# Fitting a minibinder to a PIN domain nuclease

A site that mixes oily and charged side chains asks two things of a binder. It has to cover the nonpolar surface snugly, and it has to leave nearby charges with either a partner or access to water. The site here, on a PIN domain nuclease from a Thermoprotei archaeon, posed that problem: its largely helical surface carried leucines and phenylalanines among glutamates, lysines and arginines.

Target sequence: MFLIDANIILEVLLEQERYKECEEFLEKVRRGEIEASISRFSLYSIELIMIRYGKIGELKLFLTLLSTFRGLTVITTLPIDDVHVLEVMRKFNLDFDDAINYYIVKKYKMKGIISFDKHFDKTDIKRVEPVDVL

Starting binder, 76 residues: SKSLVERLAAAVEKLDDDDDNDEVFESFTIGELIRAYSSMSKKINSGEANDEEIKVFFGLNKLQVARAIKKERQQQ

This is the structural model for those sequences.
């Protein structure tokens, strides 16, 4: 099971350069062919970004369709987890967003992260892109 | 070989206010739905939307509201 970086979903919602491979991946998760997770923090980040771009209608549609994702698990951390996240930030010189994702991958012993962010390549977690798991 | 708008128009005609309509929308990817909504929203705002595009836009808005109300009731 892989953790999904928020940018994979934003590629689709904002129709960015690589949206087609991200869409194919997300459809496999929706059908339950791939088991994947996303943090509640990543979902909040997506929400704030879509609001900032004035895409409220698109965001509402996305959120209502999340319930159709058979292979998706949403992970919420507790305040005590953030003590560990702060140590991850210091240890790897990661920002808070990346440190939360790293922590979740390690805590739940996931296979790695689905992300275009090469900053994870300096860590001991595996980074793959959507095409690598299609 | 129907266009995305034609397929969506047919799908929104099948919407049932008392149902989640999951099967209707499982025929489309999340990306197809989001891109269609965004395109139709822009066309409506510019006065360039045709009748079929207007129908789809309001159908997708209706679906959003209906699903949110039903999911809230199920959680109570």
């Amino acid at each position: 099971m892989f953790l999904i970086d928020a940018n994979i979903i934003l590629e689709v919602l904002l129709e960015q350069e690589r949206y087609k491979e991200c869409e194919e991946f997300l459809e496999k998760v929706r059908r339950g062919e791939i088991e994947a997770s996303i943090s509640r923090f990543s979902l909040y980040s997506i929400e704030l970004i879509m609001i900032r771009y004035g895409k409220i209608g698109e965001l509402k549609l996305f959120l209502t369709l999340l319930s159709t994702f058979r292979g998706l698990t949403v992970i919420t951390t507790l305040p005590i987890d953030d003590v560990h996240v702060l140590e991850v930030m210091r240890k790897f010189n990661l920002d808070f967003d990346d440190a939360i994702n790293y922590y979740i991958v390690k805590k739940y012993k996931m296979k790695g992260i689905i992300s275009f962010d090469k900053h994870f390549d300096k860590t001991d977690i595996k980074r793959v892109e959507p095409v690598d798991v299609l | 070989s129907k266009s995305l708008v034609e397929r969506l128009a047919a799908a929104v005609e099948k919407l049932d206010d008392d149902d989640d309509n999951d099967e209707v929308f499982e025929s489309f990817t999340i990306g197809e739905l989001i891109r269609a909504y965004s395109s139709m929203s822009k066309k409506i705002n510019s006065g360039e939307a045709n009748d079929e595009e207007i129908k789809v836009f309001f159908g997708l808005n209706k679906l959003q509201v209906a699903r949110a109300i039903k999911k809230e009731r199920q959680q109570q």

Every structure and outcome below came from computation, so the effects on binding are informed guesses rather than measurements.

At the start, I30, L33, I34 and Y37 on the binder's third helix covered a patch that included target L13, L61, F62, L65 and F69. Around it, binder E26 formed a salt bridge with target R70, R35 formed one with target E23, and S38 hydrogen-bonded to target E58. Binder Q64 and R67, on the fourth helix, lay against target T64.

A script chose the swaps, all in the binder. Each trial was compared with the baseline, the best design up to that point.

## Trial 1: F25→E/E32→Y

The binder received F25→E/E32→Y, and the predicted outcome was a large decline in binding. F25, on the second helix, had only grazed target R30, and E32, on the third, had only grazed target E23. Afterwards the binder could not be placed reliably, leaving no new contacts to interpret. The baseline stayed.

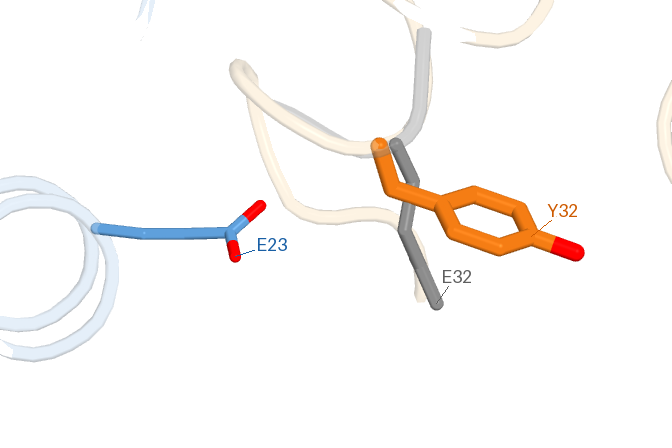
E32→Y beside target E23, with the old side chain gray, the new one orange and target residues blue. In every panel, a dashed line is a polar contact in that particular model; the discussion ignores those that don't recur across predictions.

## Trial 2: V24→I

Once V24→I was made, the modelled interaction was about the same. Neither side chain kept steady contact with the target from this spot on the second helix. Neighbouring binder F25 settled against target T68 without evident benefit, and the swap was dropped.

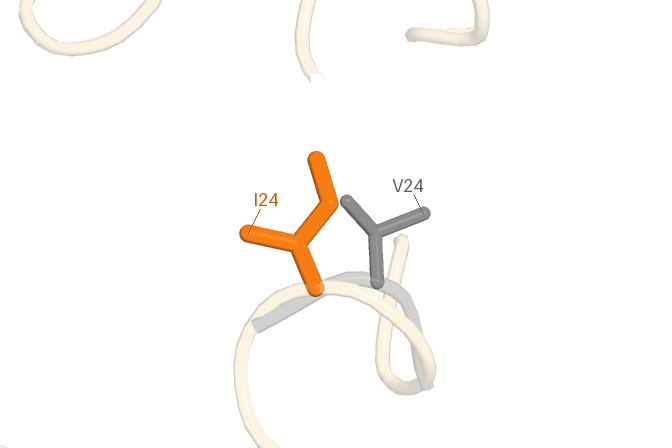
V24→I, with no target residue near enough to show.

## Trial 3: F25→L/L63→Y

F25→L/L63→Y greatly improved predicted binding. Where F25 had brushed target R30, L25 made a backbone hydrogen bond to it. On the fourth helix, L63 had lacked a steady partner, but Y63 reached target T64. The backbones of binder G31 and E32 also bonded to target E23.

Leucine may have let the backbone sit closer, while tyrosine's longer reach may have widened the interface. Their contributions could not be separated, and both entered the baseline.

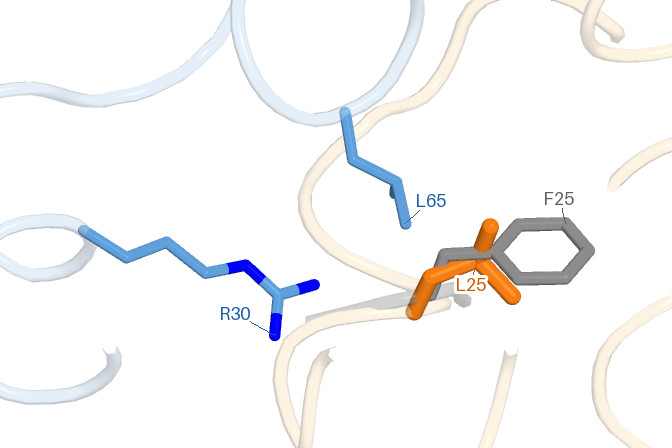
F25→L with target R30 and L65.

## Trial 4: E23→I/L25→Q

The model said E23→I/L25→Q weakened the interface severely. Binder E23, on the second helix, had been in faint contact with target R70, and isoleucine lost even that. Q25 kept the backbone bond to target R30, leaned on target T68 and hydrogen-bonded to its backbone.

Elsewhere, binder E26 lost its salt bridge, and G31 and E32 lost their bonds to target E23. The binder may have shifted, with the new local contacts failing to compensate. Neither swap was kept.

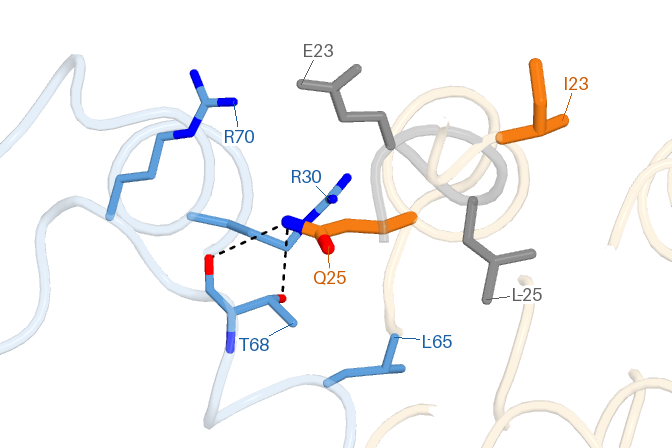
L25→Q and E23→I with target R30, L65, T68 and R70.

## Trial 5: Q64→F/K71→M

When Q64→F/K71→M was introduced into the baseline, predicted binding weakened. Both positions lay on the fourth helix. F64 rested against target K60 and L61, as glutamine had, while M71 gave up lysine's slight touch on target S67.

Binder I30 gained contact with target E27 and R67 bonded to the backbone of target S67, but the G31 and E32 bonds disappeared. A rigid ring may have been too bulky here, though the methionine could also have been responsible. The pair was discarded.

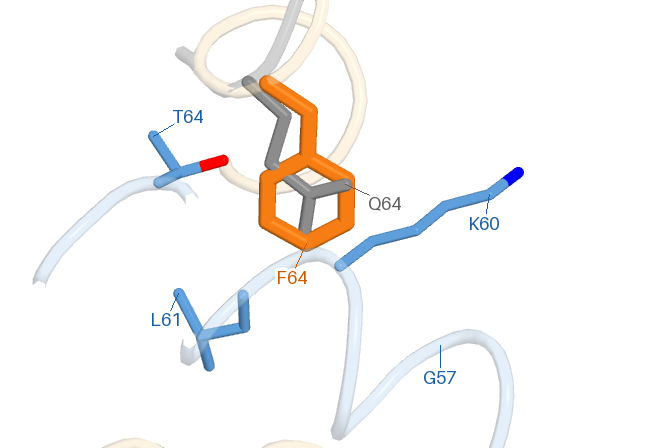
Q64→F with target G57, K60, L61 and T64.

## Trial 6: Q64→V

The single swap Q64→V brought an improvement in computed binding. Valine kept the contacts with target K60 and L61, and adjacent binder Y63 now reached target L65. A compact nonpolar side chain probably suited the leucine and the hydrocarbon stem of the lysine, while leaving room for the helices to close up.

The G31 and E32 bonds to target E23 vanished here too, so they were apparently dispensable. V64 joined the baseline.

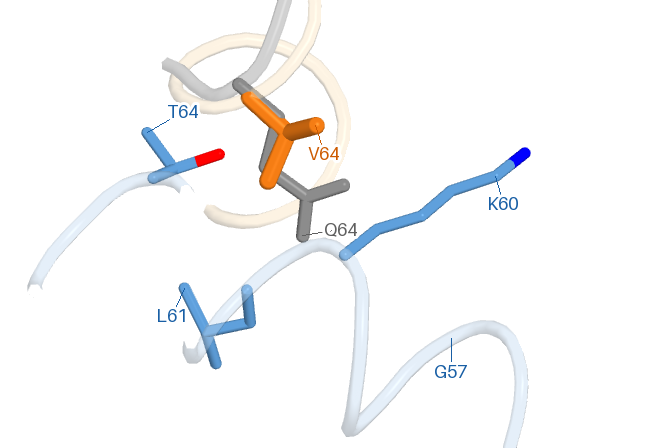
Q64→V with target G57, K60, L61 and T64.

## Trial 7: E26→F/L60→N

With E26→F/L60→N in place, the predicted interaction was badly undermined. F26 traded the salt bridge for contact with target R30, R31, T68 and R70, plus a backbone bond to R31. On the fourth helix, N60 lost leucine's marginal contact with target L61.

Binder D22 also came away from target T68, and Y63 from target T64 and L65. The ring may have propped the binder away from the surface, although the asparagine could not be excluded as the cause. The baseline was retained.

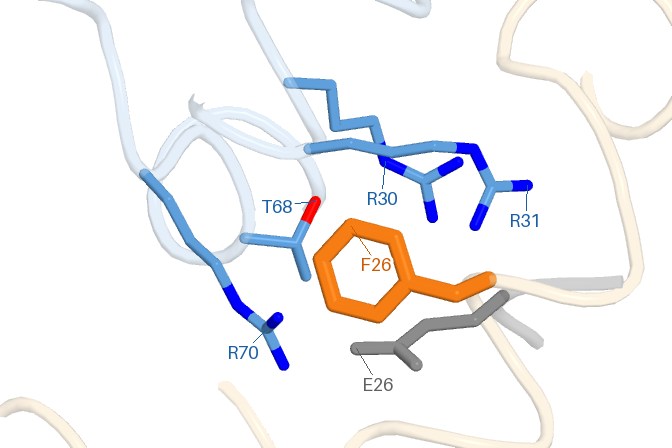
E26→F with target R30, R31, T68 and R70.

## Trial 8: T29→R

T29→R had essentially no effect on predicted binding. In the loop before the third helix, threonine had touched target E23 and E27 and hydrogen-bonded to E23. Arginine kept those neighbours and formed a salt bridge with E23, a natural match for this acidic spot.

Binder I30 gained target L26 and E27, and G31 bonded to target E23 again. However, I30 and Y63 lost target L65, and R35 lost target Y19. Gains and losses may have cancelled, and T29 stayed.

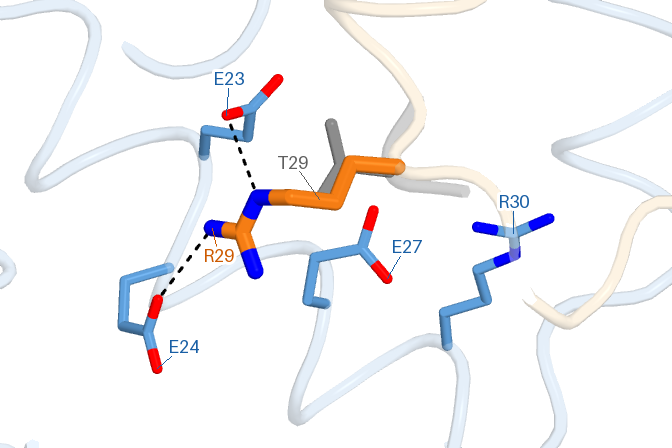
T29→R with target E23, E24, E27 and R30.

## Trial 9: I30→V/M40→A

According to the model, I30→V/M40→A strengthened the interface. At the start of the third helix, V30 preserved isoleucine's backbone bond to target E27 and its contacts with target R30, L65 and F69. Despite being a carbon smaller, it also reached target F62.

Further along that helix, neither M40 nor A40 held a target contact. A deeper fit by valine was a plausible explanation, but an indirect effect of alanine remained possible. Both swaps were carried forward.

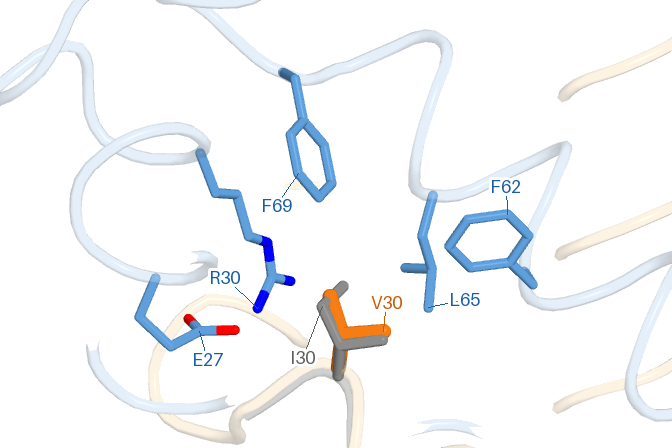
I30→V with target E27, R30, F62, L65 and F69.

## Trial 10: D16→T/I44→V

When D16→T/I44→V was introduced, expected binding was essentially unchanged. Binder position 16, in a loop, and position 44, on the third helix, had no lasting target contact before or after. Binder R35 slipped off target Y19 at no clear cost. The swaps were not adopted.

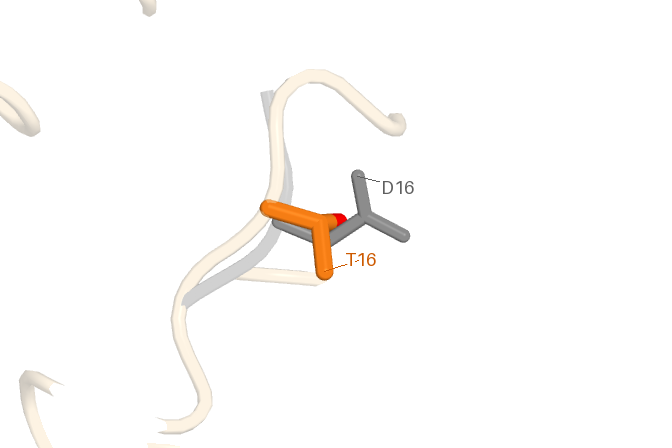
D16→T, with no target residue within drawing distance.

## Trial 11: L8→I/E26→A

The next change was L8→I/E26→A, and predicted binding stayed about level. Position 8, on the first helix, did not engage the target with either residue. A26 gave up the salt bridge to target R70 and merely skimmed target R30.

That ion pair therefore seemed to be worth little, as often happens where water competes for the charges. Its loss alone was unlikely to explain trials 4 and 7. The baseline kept L8 and E26.

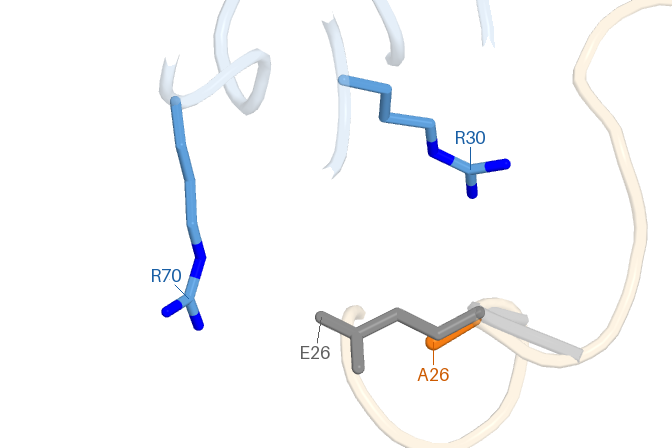
E26→A with target R30 and R70.

## Trial 12: V65→A

After V65→A, the computed interaction was preserved much as in the baseline. Although it sat beside binder V64 on the fourth helix, position 65 had no steady target partner with either side chain. Binder R67 gained a hydrogen bond to target S67 without a clear payoff, and V65 remained.

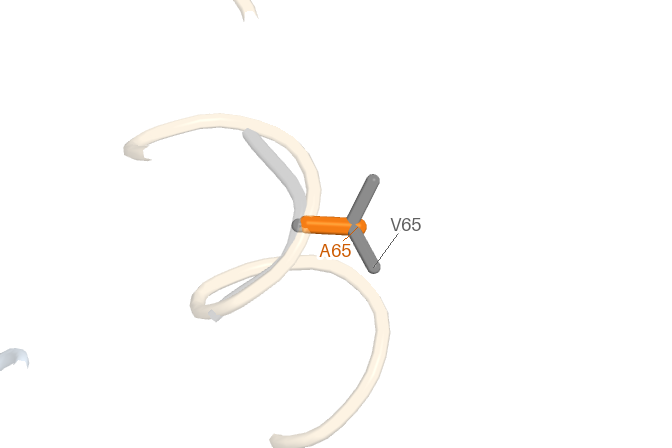
V65→A, with no target residue close enough to appear.

## Trial 13: E26→Y/I34→W

E26→Y/I34→W sharply weakened predicted binding. Y26 replaced the salt bridge with contacts to target R30 and R70 and a hydrogen bond to the backbone of target T68. Binder I34 had nestled among target L13, E58, L61 and F62. Tryptophan kept L13 and E58 but met M50 and K55 in place of L61 and F62.

The G31 and E32 bonds returned, while binder D22, V30 and R35 lost target T68, L65 and Y19, respectively. Tryptophan may have outgrown the hollow, though this design also shared an aromatic residue at position 26 with trial 7. Both swaps were dropped.

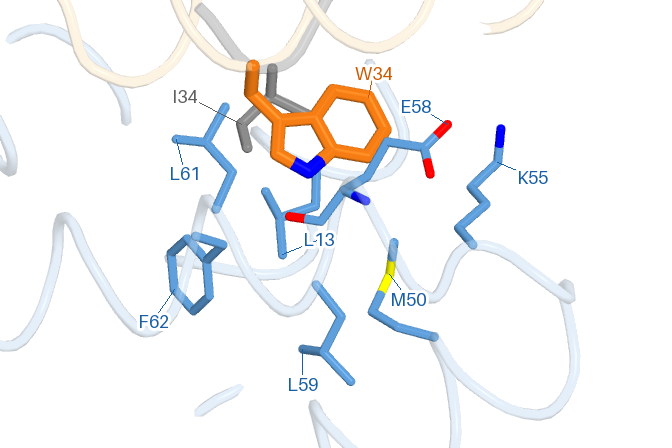
I34→W with target L13, M50, K55, E58, L59, L61 and F62.

## Trial 14: R35→M/V64→E

The model indicated that R35→M/V64→E weakened the interface. On the third helix, M35 still touched target E15 but lost target Y19 and the salt bridge to target E23. E64 kept target K60 and L61, added T64 and hydrogen-bonded to the backbone of L61. Binder G31 regained its bond to target E23, while Y63 lost target L61.

Removing a positive charge from acidic surroundings could have hurt, as could placing a carboxylate against leucine. The baseline stood.

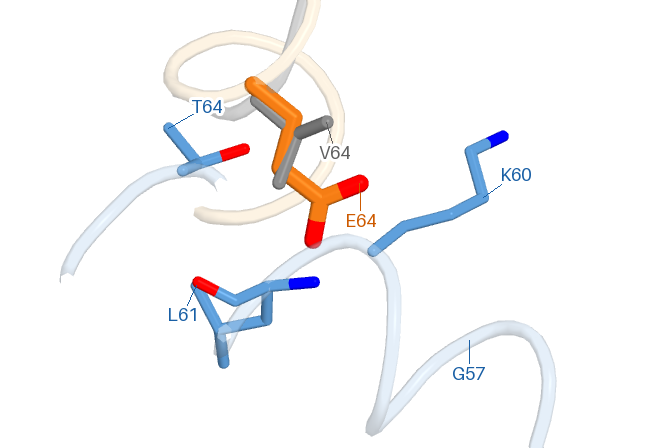
V64→E with target G57, K60, L61 and T64.

## Trial 15: E32→W/S38→Y

When E32→W/S38→Y was brought in, modelled binding declined. W32 made a backbone bond to target E23, which glutamate had hardly reached. Later in the third helix, Y38 still lay against target E58 but lacked serine's hydrogen bond. Binder L60 gained contact with target L61.

Tyrosine's hydroxyl probably sat too far out to replace serine's. Bulk at position 32, also present in trial 1, was another possible cause. Neither swap was retained.

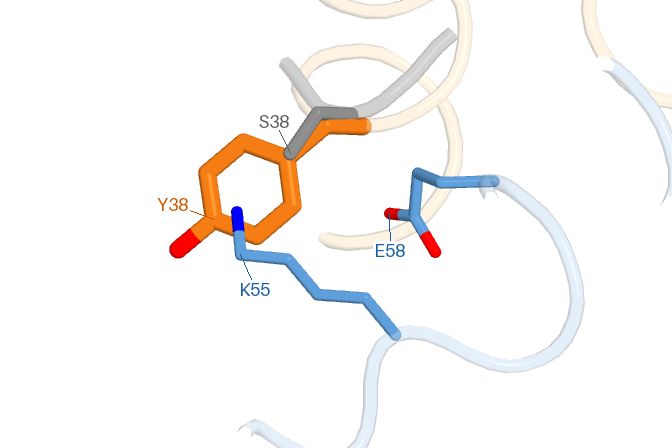
S38→Y with target K55 and E58.

## Trial 16: I34→G/Y63→L

The binder was given I34→G/Y63→L, and the prediction was a steep decline. With no side chain, G34 lost target L13 and F62 and scarcely met E58 and L61. L63 gave up tyrosine's contacts with target L61, T64 and L65.

Binder L25 picked up target L65 and R67 bonded to target S67, while D22 left target T68. Both swaps uncovered nonpolar surface, and glycine may also have loosened the helix, so either could have driven the loss. The baseline was kept.

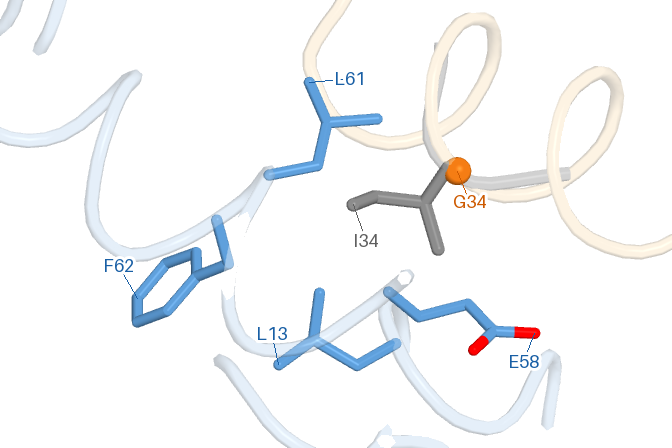
I34→G with target L13, E58, L61 and F62.

## The final design

The best design came from trial 9 and carried F25→L/I30→V/M40→A/L63→Y/Q64→V. It was predicted to bind far better than the start, with a confidently modelled interface.

Final binder: SKSLVERLAAAVEKLDDDDDNDEVLESFTVGELIRAYSSASKKINSGEANDEEIKVFFGLNKYVVARAIKKERQQQ

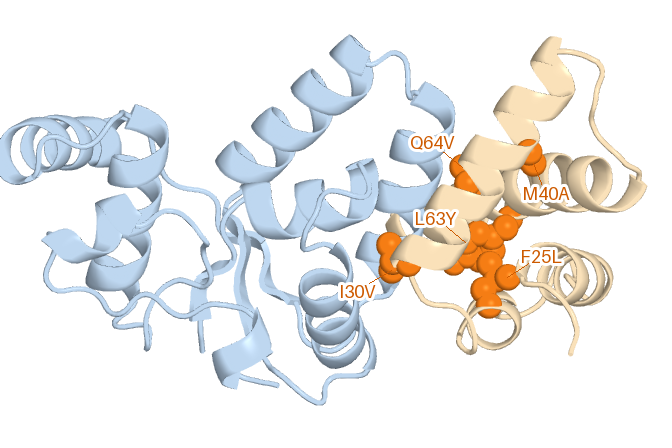
The whole final complex, with the target pale blue, the binder pale orange and side chains that differ from the start as orange spheres.

## What this target wants

The predictions favored close nonpolar coverage of target L13, L61, F62, L65 and F69. Binder V30, L33, I34 and Y37 supplied it from the third helix, joined by tyrosine at 63 and compact valine at 64. Medium-sized branched side chains appeared to suit positions 30 and 34. L33 and Y37 were never varied, and only V64's benefit was isolated by a single swap.

At the rim, the favored designs had leucine at 25, with its backbone bonded to target R30, arginine at 35 for target E23, and a small hydrogen-bond donor at 38 for target E58. Position 29 accepted threonine or arginine, and position 26 tolerated losing its charge to alanine.

The predictions argued against aromatic rings at 26 and 32, tryptophan or glycine at 34, tyrosine at 38, glutamate or glutamine at 25, and phenylalanine or glutamate at 64. Each came with a second swap, so these cautions remain tentative. Conservative swaps away from the interface offered little, and added hydrogen bonds or salt bridges did not reliably improve predicted binding, particularly when nonpolar contacts were lost alongside them.